Scientist: Which surface of archaeal ribonuclease P protein component 4 does this nanobody cover?

Colleague: A mostly helical face, where leucines and an isoleucine lie among charged side chains. All structures and outcomes here are computed, not measured.

Scientist: The target sequence is: MSKRAGRRTQGHEKLARERIERLFTLAEESSKNNNPEESKRLVELARLIGKRYNQRLSKSQRIKICRKCNSFLNSGNSRNRLSPKGWKVVTCLDCGSIIRHRIQKREE
The starting nanobody, our first parent, is: QVQLVESGGGLVQAGGSLRLSCAASGSIFSSYIVGWYRQAPGKQRELVAAIFPDGDTNYADSVKGRFTLSRDNAKNTVYLQMNSLKPEDTAVYYCNVLSRRSYWGQGTQVTVSS

Modelled complex:
Amino acid sequence: MSKRAGRRTQGHEKLARERIERLFTLAEESSKNNNPEESKRLVELARLIGKRYNQRLSKSQRIKICRKCNSFLNSGNSRNRLSPKGWKVVTCLDCGSIIRHRIQKREE
Amino acid sequence: QVQLVESGGGLVQAGGSLRLSCAASGSIFSSYIVGWYRQAPGKQRELVAAIFPDGDTNYADSVKGRFTLSRDNAKNTVYLQMNSLKPEDTAVYYCNVLSRRSYWGQGTQVTVSS
């Protein structure tokens, strides 16, 4: 322990990813507690951190939000369908944005 | 509960500078993430910069390199130094804490003329 310091680049990237994950958890909680404005602020900050540290949101994170208006998506503010081409199509009811996700077969 | 007061706005020529202040009362300000936001007429409020309790700062691309966020724990205040101001920076500026209940203040108007 005393002989090893974490690598500086790995430390910054790891911290950024941890902060983004924490902020997404808080944003989900705020959304469930009917605090959509606070939820949007948390998503907005998480995305700003991702840009600074060049940490793209994971696929699991991207499907949870509207990237146009920062809404944390749930059954009450989104509409989901499967397109004829086999993509998951999500409509954000807060802003009307349409988000298409390719279905990942390798992850089961 | 946290009460926040913004100040330091004004009218300035393009290329000029302003320093905004966010003063808090009634709580432990130094343990919260503080964000500066702005809202131009007809536009949605956007996050401009945020500062963590450990002093780490994050900036929107539109202001990176021109704005600097700092905190003074003795005064329970966060400062937003705005340099090289542009007309598109014209907005009402607000500060707020993240991850807990808070209220928006009146904001402070920044107007940048050509």

Numbering is sequential along each chain, with no antibody scheme. What happens with the binder edits P53S, R100E and R101D?

Colleague: P53 in CDR2 has no lasting contact, and both CDR3 arginines only graze target E38. The variant ranks far worse, with no reliable binding pose. Two new acids near E38 may be repelled, but the edits can't be separated.

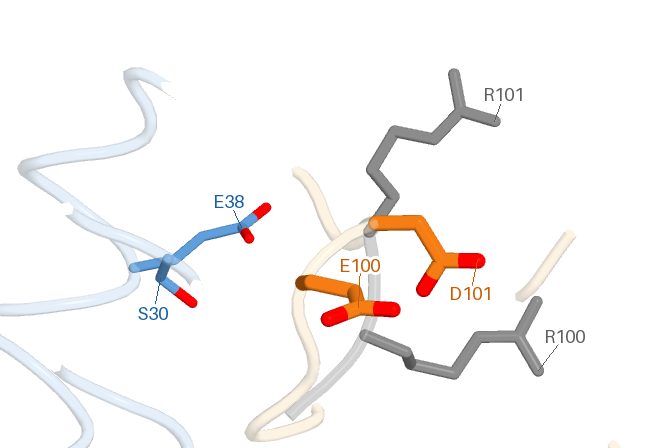
R100E and R101D near target S30 and E38, overlaid on the parent's pose, with old side chains gray, new ones orange and target residues blue. Each close-up shows one of several predicted models, with close polar atoms joined by dashes; some don't hold up in repeat predictions, and the text doesn't count them.

Scientist: What about D54S, D56N and S99R?

Colleague: In CDR2, both aspartates form salt bridges with target R19. D56 also pairs with target R52 and hydrogen-bonds to Y53, while S99 in CDR3 brushes target L26. This is expected to be a much weaker binder, and its placement is uncertain. Losing both negative charges beside those arginines is a plausible cause.

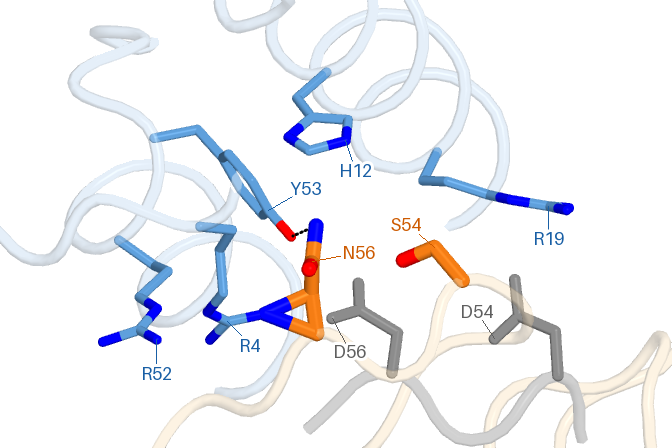
D56N and D54S with target R19, R52 and Y53.

Scientist: And Y59Q, S99G and R101S?

Colleague: These binder residues lightly touch target L48, L26 and E38, respectively. The combination is predicted to be strongly deleterious, leaving no dependable pose. Such faint contacts don't explain that.

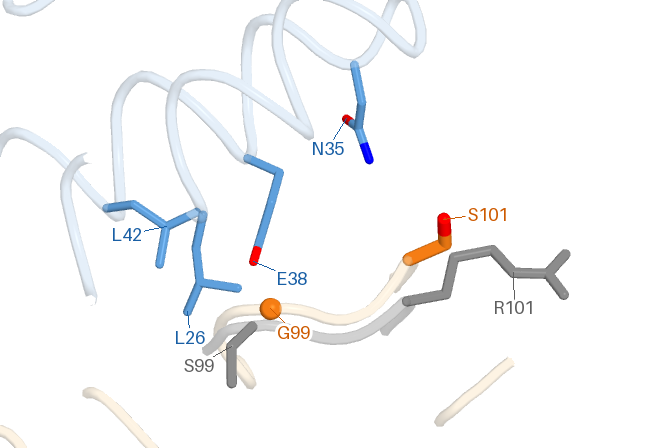
S99G and R101S with target L26, N35, E38 and L42.

Scientist: What does N58D do alone?

Colleague: N58 in CDR2 rests against target L48. The variant is a far poorer predicted binder and finds no convincing pose. The shape hardly changes, so the likely cost is putting a charge, which prefers water, against a leucine.

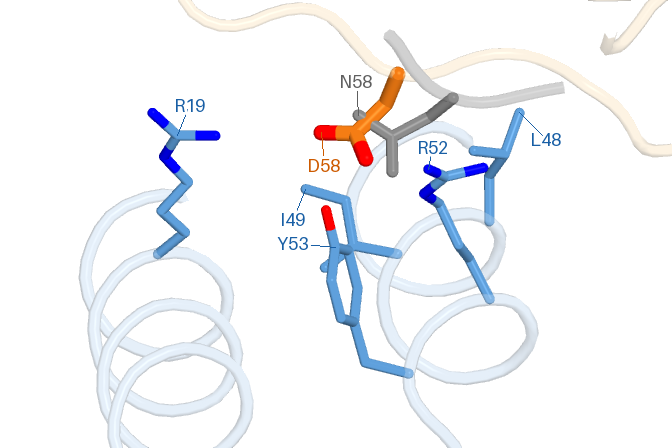
N58D with target L48, I49 and R52.

Scientist: How about F52N?

Colleague: The ring of F52, in CDR2, lies against target R19 and I49. The edit is predicted to be very harmful, and the pose becomes unreliable. A short, neutral amide probably loses the ring's packing and offers little in return.

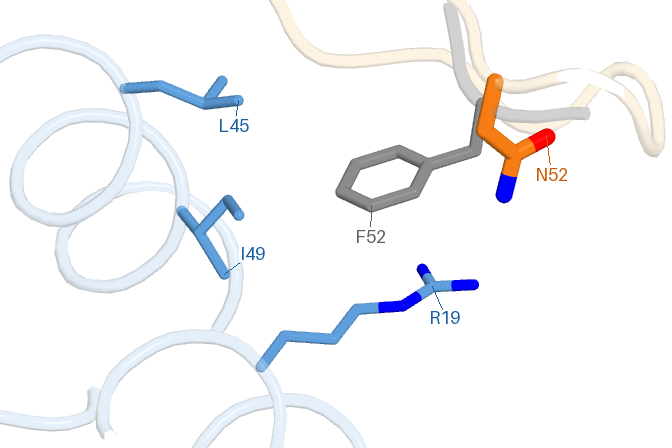
F52N overlaid on the parent's pose, with target R19, L45 and I49.

Scientist: Suppose F52N comes with Y32K and N58A.

Colleague: Y32 in CDR1 has no regular contact, while F52 meets target R19 and I49, and N58 meets L48. This variant ranks far worse, with no clear placement. F52N does that alone, so we learn little about its companions.

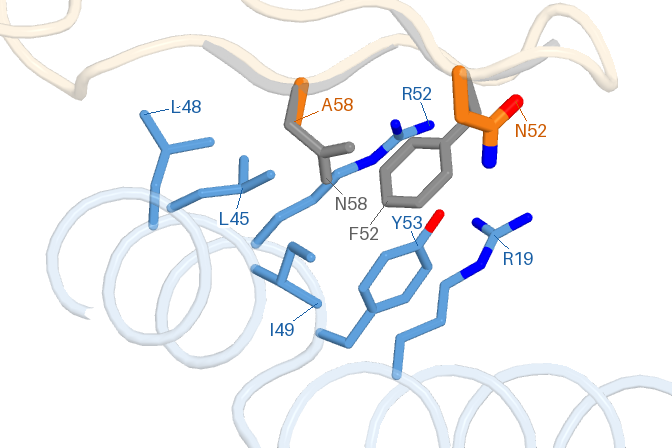
N58A and F52N overlaid on the parent's pose, with target R19, L48 and I49.

Scientist: What about L98Q in CDR3?

Colleague: L98 nestles against target L42 and L45. The edit is predicted to be strongly deleterious, and no trustworthy pose emerges. Glutamine is similar in size but polar, which suggests that these leucines need a hydrophobic partner.

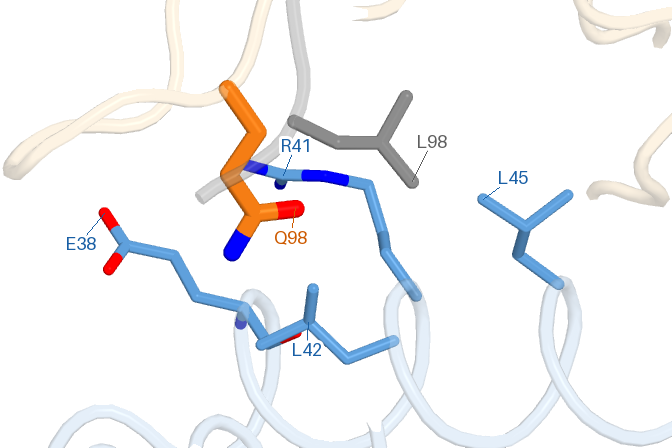
L98Q overlaid on the parent's pose, with target R41, L42 and L45.

Scientist: And I33P in CDR1?

Colleague: I33 also leans on target L45. The variant is expected to be a much weaker binder, with its position unresolved. Proline may both remove that contact and distort the backbone.

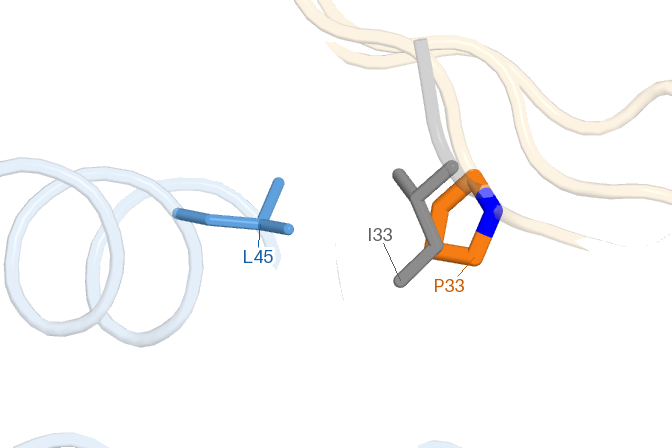
I33P with target L45.

Scientist: What happens with D56W, T57S and Y59Q, all in CDR2?

Colleague: D56 pairs with target R19 and R52 and hydrogen-bonds to Y53. T57's backbone bonds to R52, and Y59 grazes L48. The variant ranks far better and becomes the parent.

W56 lies against target R19, I49 and Y53, S57 has no lasting contact, and Q59 hydrogen-bonds to R52. Binder F52 gains target L45, and binder N58 shifts from L48 to I49 and R52. A broad ring covering nonpolar surface may be worth more than exposed salt bridges, though the three edits share the credit.

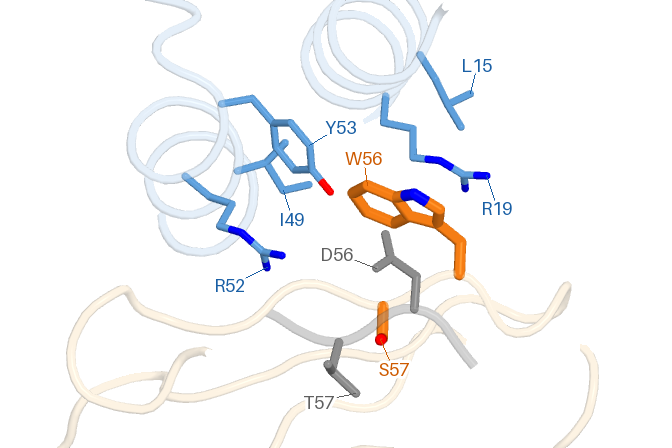
D56W and T57S with target R19, I49, R52 and Y53.

Scientist: From that parent, what does W56Y do?

Colleague: W56 spans target R19, I49 and Y53. Tyrosine gives a poorer predicted binder. It keeps R19 and Y53 and adds a hydrogen bond to Y53, but loses I49. Tryptophan's larger surface seems to matter more than that bond.

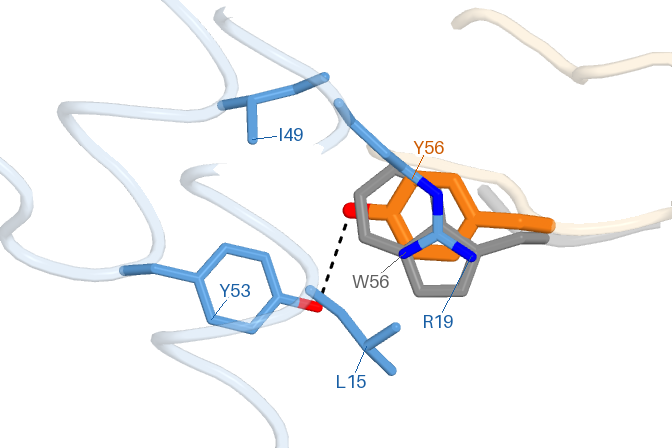
W56Y with target R19, I49 and Y53.

Scientist: And F52L?

Colleague: In this parent, F52 contacts target R19, L23, L45 and I49. The edit is predicted to be harmful. Leucine retains only R19, so it apparently gives up nonpolar contacts without adding a compensating interaction.

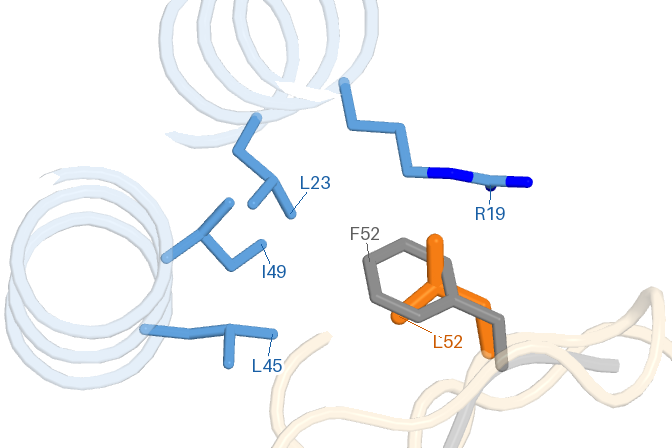
F52L with target R19, L23, L45 and I49.

Scientist: How does L98R fare?

Colleague: L98 now sits against target R41, L42 and L45. The variant ranks far worse and lacks a credible pose. Arginine probably suits the leucines poorly and may also repel R41.

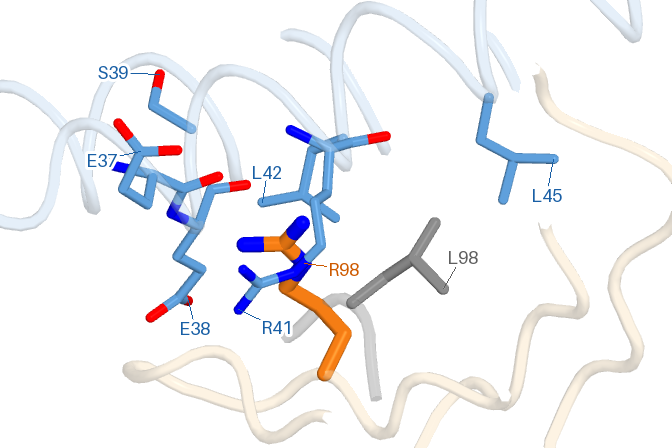
L98R overlaid on the parent's pose, with target R41, L42 and L45.

Scientist: What about F52S, Q59D and L98K together?

Colleague: F52 covers target R19 and the nearby hydrophobic residues, Q59 bonds to target R52, and L98 meets R41, L42 and L45. The set is predicted to be strongly deleterious, with no settled pose. Stripping two hydrophobic side chains could explain it, though no edit is isolated.

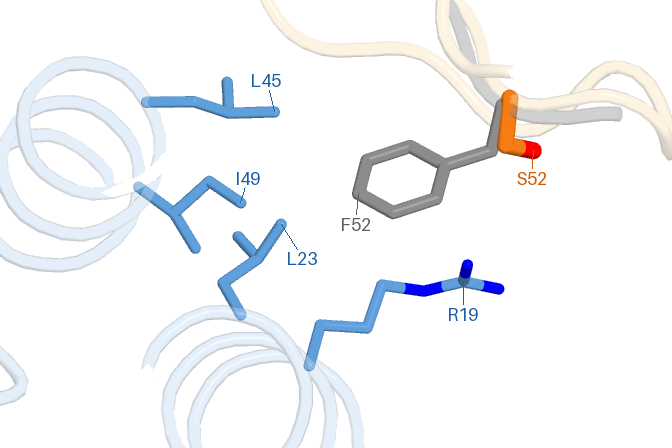
F52S overlaid on the parent's pose, with target R19, L23, L45 and I49.

Scientist: And F52W, N96W and L98I?

Colleague: F52 and L98 both reach target L45, while N96 in CDR3 skims R41. This is a far poorer predicted binder, and it sits differently. W52 meets target L45, I49 and Y53, W96 meets L42, and I98 moves to R22 and L23. The added bulk may not fit the parent's arrangement.

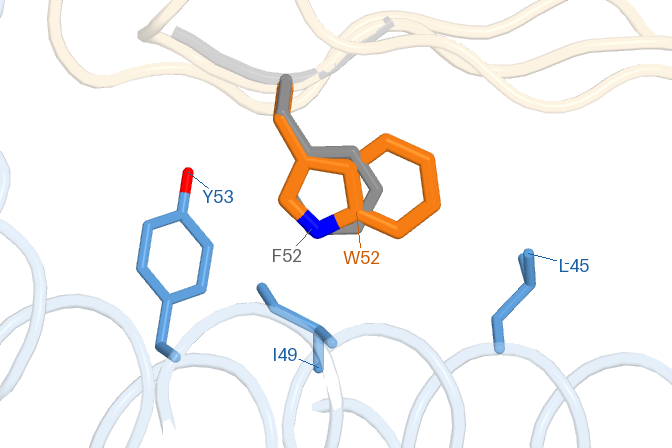
F52W with target L45, I49 and Y53, the parent overlaid on the variant's pose.

Scientist: What of N58D, N96H and L98V?

Colleague: N58 contacts target I49 and R52, N96 grazes R41, and L98 lies against R41, L42 and L45. The variant ranks far worse and adopts another pose. D58 only brushes target L48, H96 brushes E38, and V98 moves to L23. N58D is already predicted to be harmful in the starting design, so valine can't be singled out.

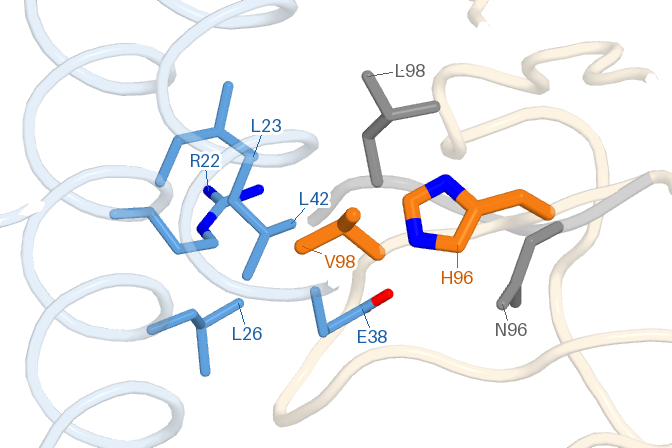
L98V and N96H with target L23, E38 and L42, the parent overlaid on the variant's pose.

Scientist: How about F52Y, N58G and S99N?

Colleague: F52 touches target R19, L23, L45 and I49, N58 touches I49 and R52, and S99 skims E38 and L42. Together the edits are predicted to be neutral, so the parent stays. Y52 keeps R19 and L45, G58 and N99 make only glancing contacts, and binder L98 loses L42. Retaining a ring may help, but the contacts don't explain why these losses cost so little.

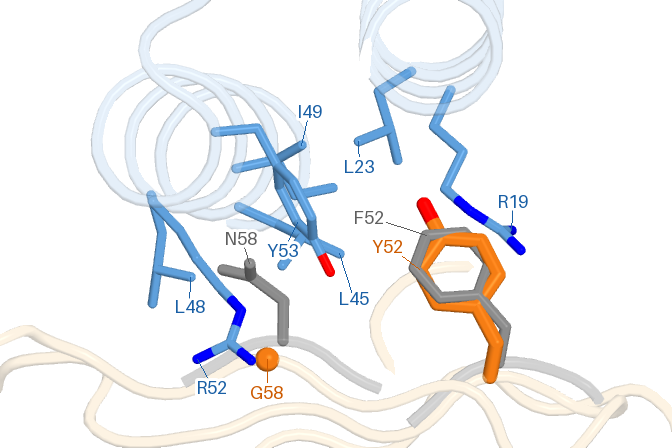
F52Y and N58G with target R19, L45, L48 and R52.

Scientist: What does F52E do?

Colleague: It replaces the ring lying against target R19, L23, L45 and I49. The variant is expected to be a stronger binder and becomes the parent. E52 keeps only R19 but forms a salt bridge with it. Binder W56 gains target A16, and binder N58 hydrogen-bonds to Y53.

The charge pairing, which neither leucine nor asparagine offers, probably repays the lost packing. It may also depend on W56 covering I49, and the asparagine variants lack that tryptophan.

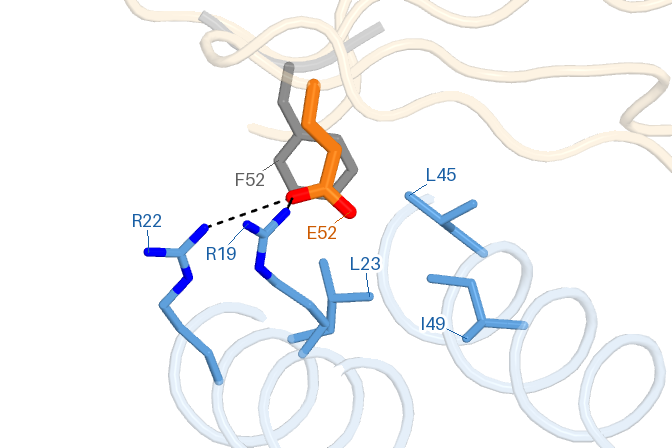
F52E with target R19, L23, L45 and I49.

Scientist: And A50K, L98R and R100Y?

Colleague: A50 in CDR2 touches target L45, L98 meets R41, L42 and L45, and R100's backbone bonds to R41. The combination is predicted to be very harmful, with no reliable pose. L98R alone does likewise in the previous parent, and lysine may add another unwelcome charge beside L45.

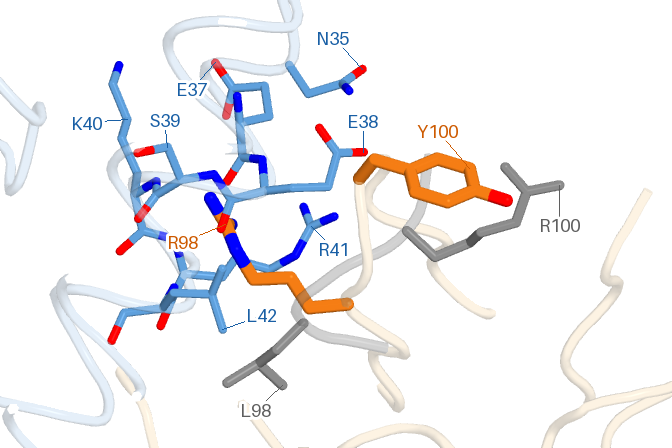
L98R and R100Y overlaid on the parent's pose, with target E38, R41 and L42.

Scientist: Which design is best overall?

Colleague: The one carrying F52E, D56W, T57S and Y59Q. It ranks far better than the start, and its predicted interface is moderately confident.

Its sequence is: QVQLVESGGGLVQAGGSLRLSCAASGSIFSSYIVGWYRQAPGKQRELVAAIEPDGWSNQADSVKGRFTLSRDNAKNTVYLQMNSLKPEDTAVYYCNVLSRRSYWGQGTQVTVSS

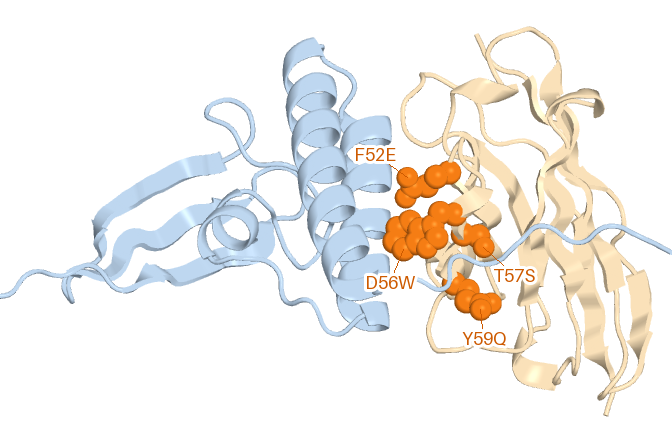
The final complex, with the target pale blue, the binder pale orange and the side chains that differ from the start as orange spheres.

Scientist: So what does this target want from a binder?

Colleague: The predictions favor nonpolar cover for target L42 and L45, with L98 meeting both and I33, L47 and A50 adding to L45. They favor tryptophan at binder position 56, across target L15, A16, R19, I49 and Y53, and acids at 52 and 54 paired with R19. Neutral N58 suits target I49, R52 and Y53. Framework Y37 and W104 lie against target R41, and D61 pairs with K51, though no variant tests those three.

They disfavor polar or charged side chains at 98, proline at 33, aspartate at 58 and tyrosine in place of W56. At 52, they favor giving up the ring only for a compensating interaction, such as the salt bridge to R19.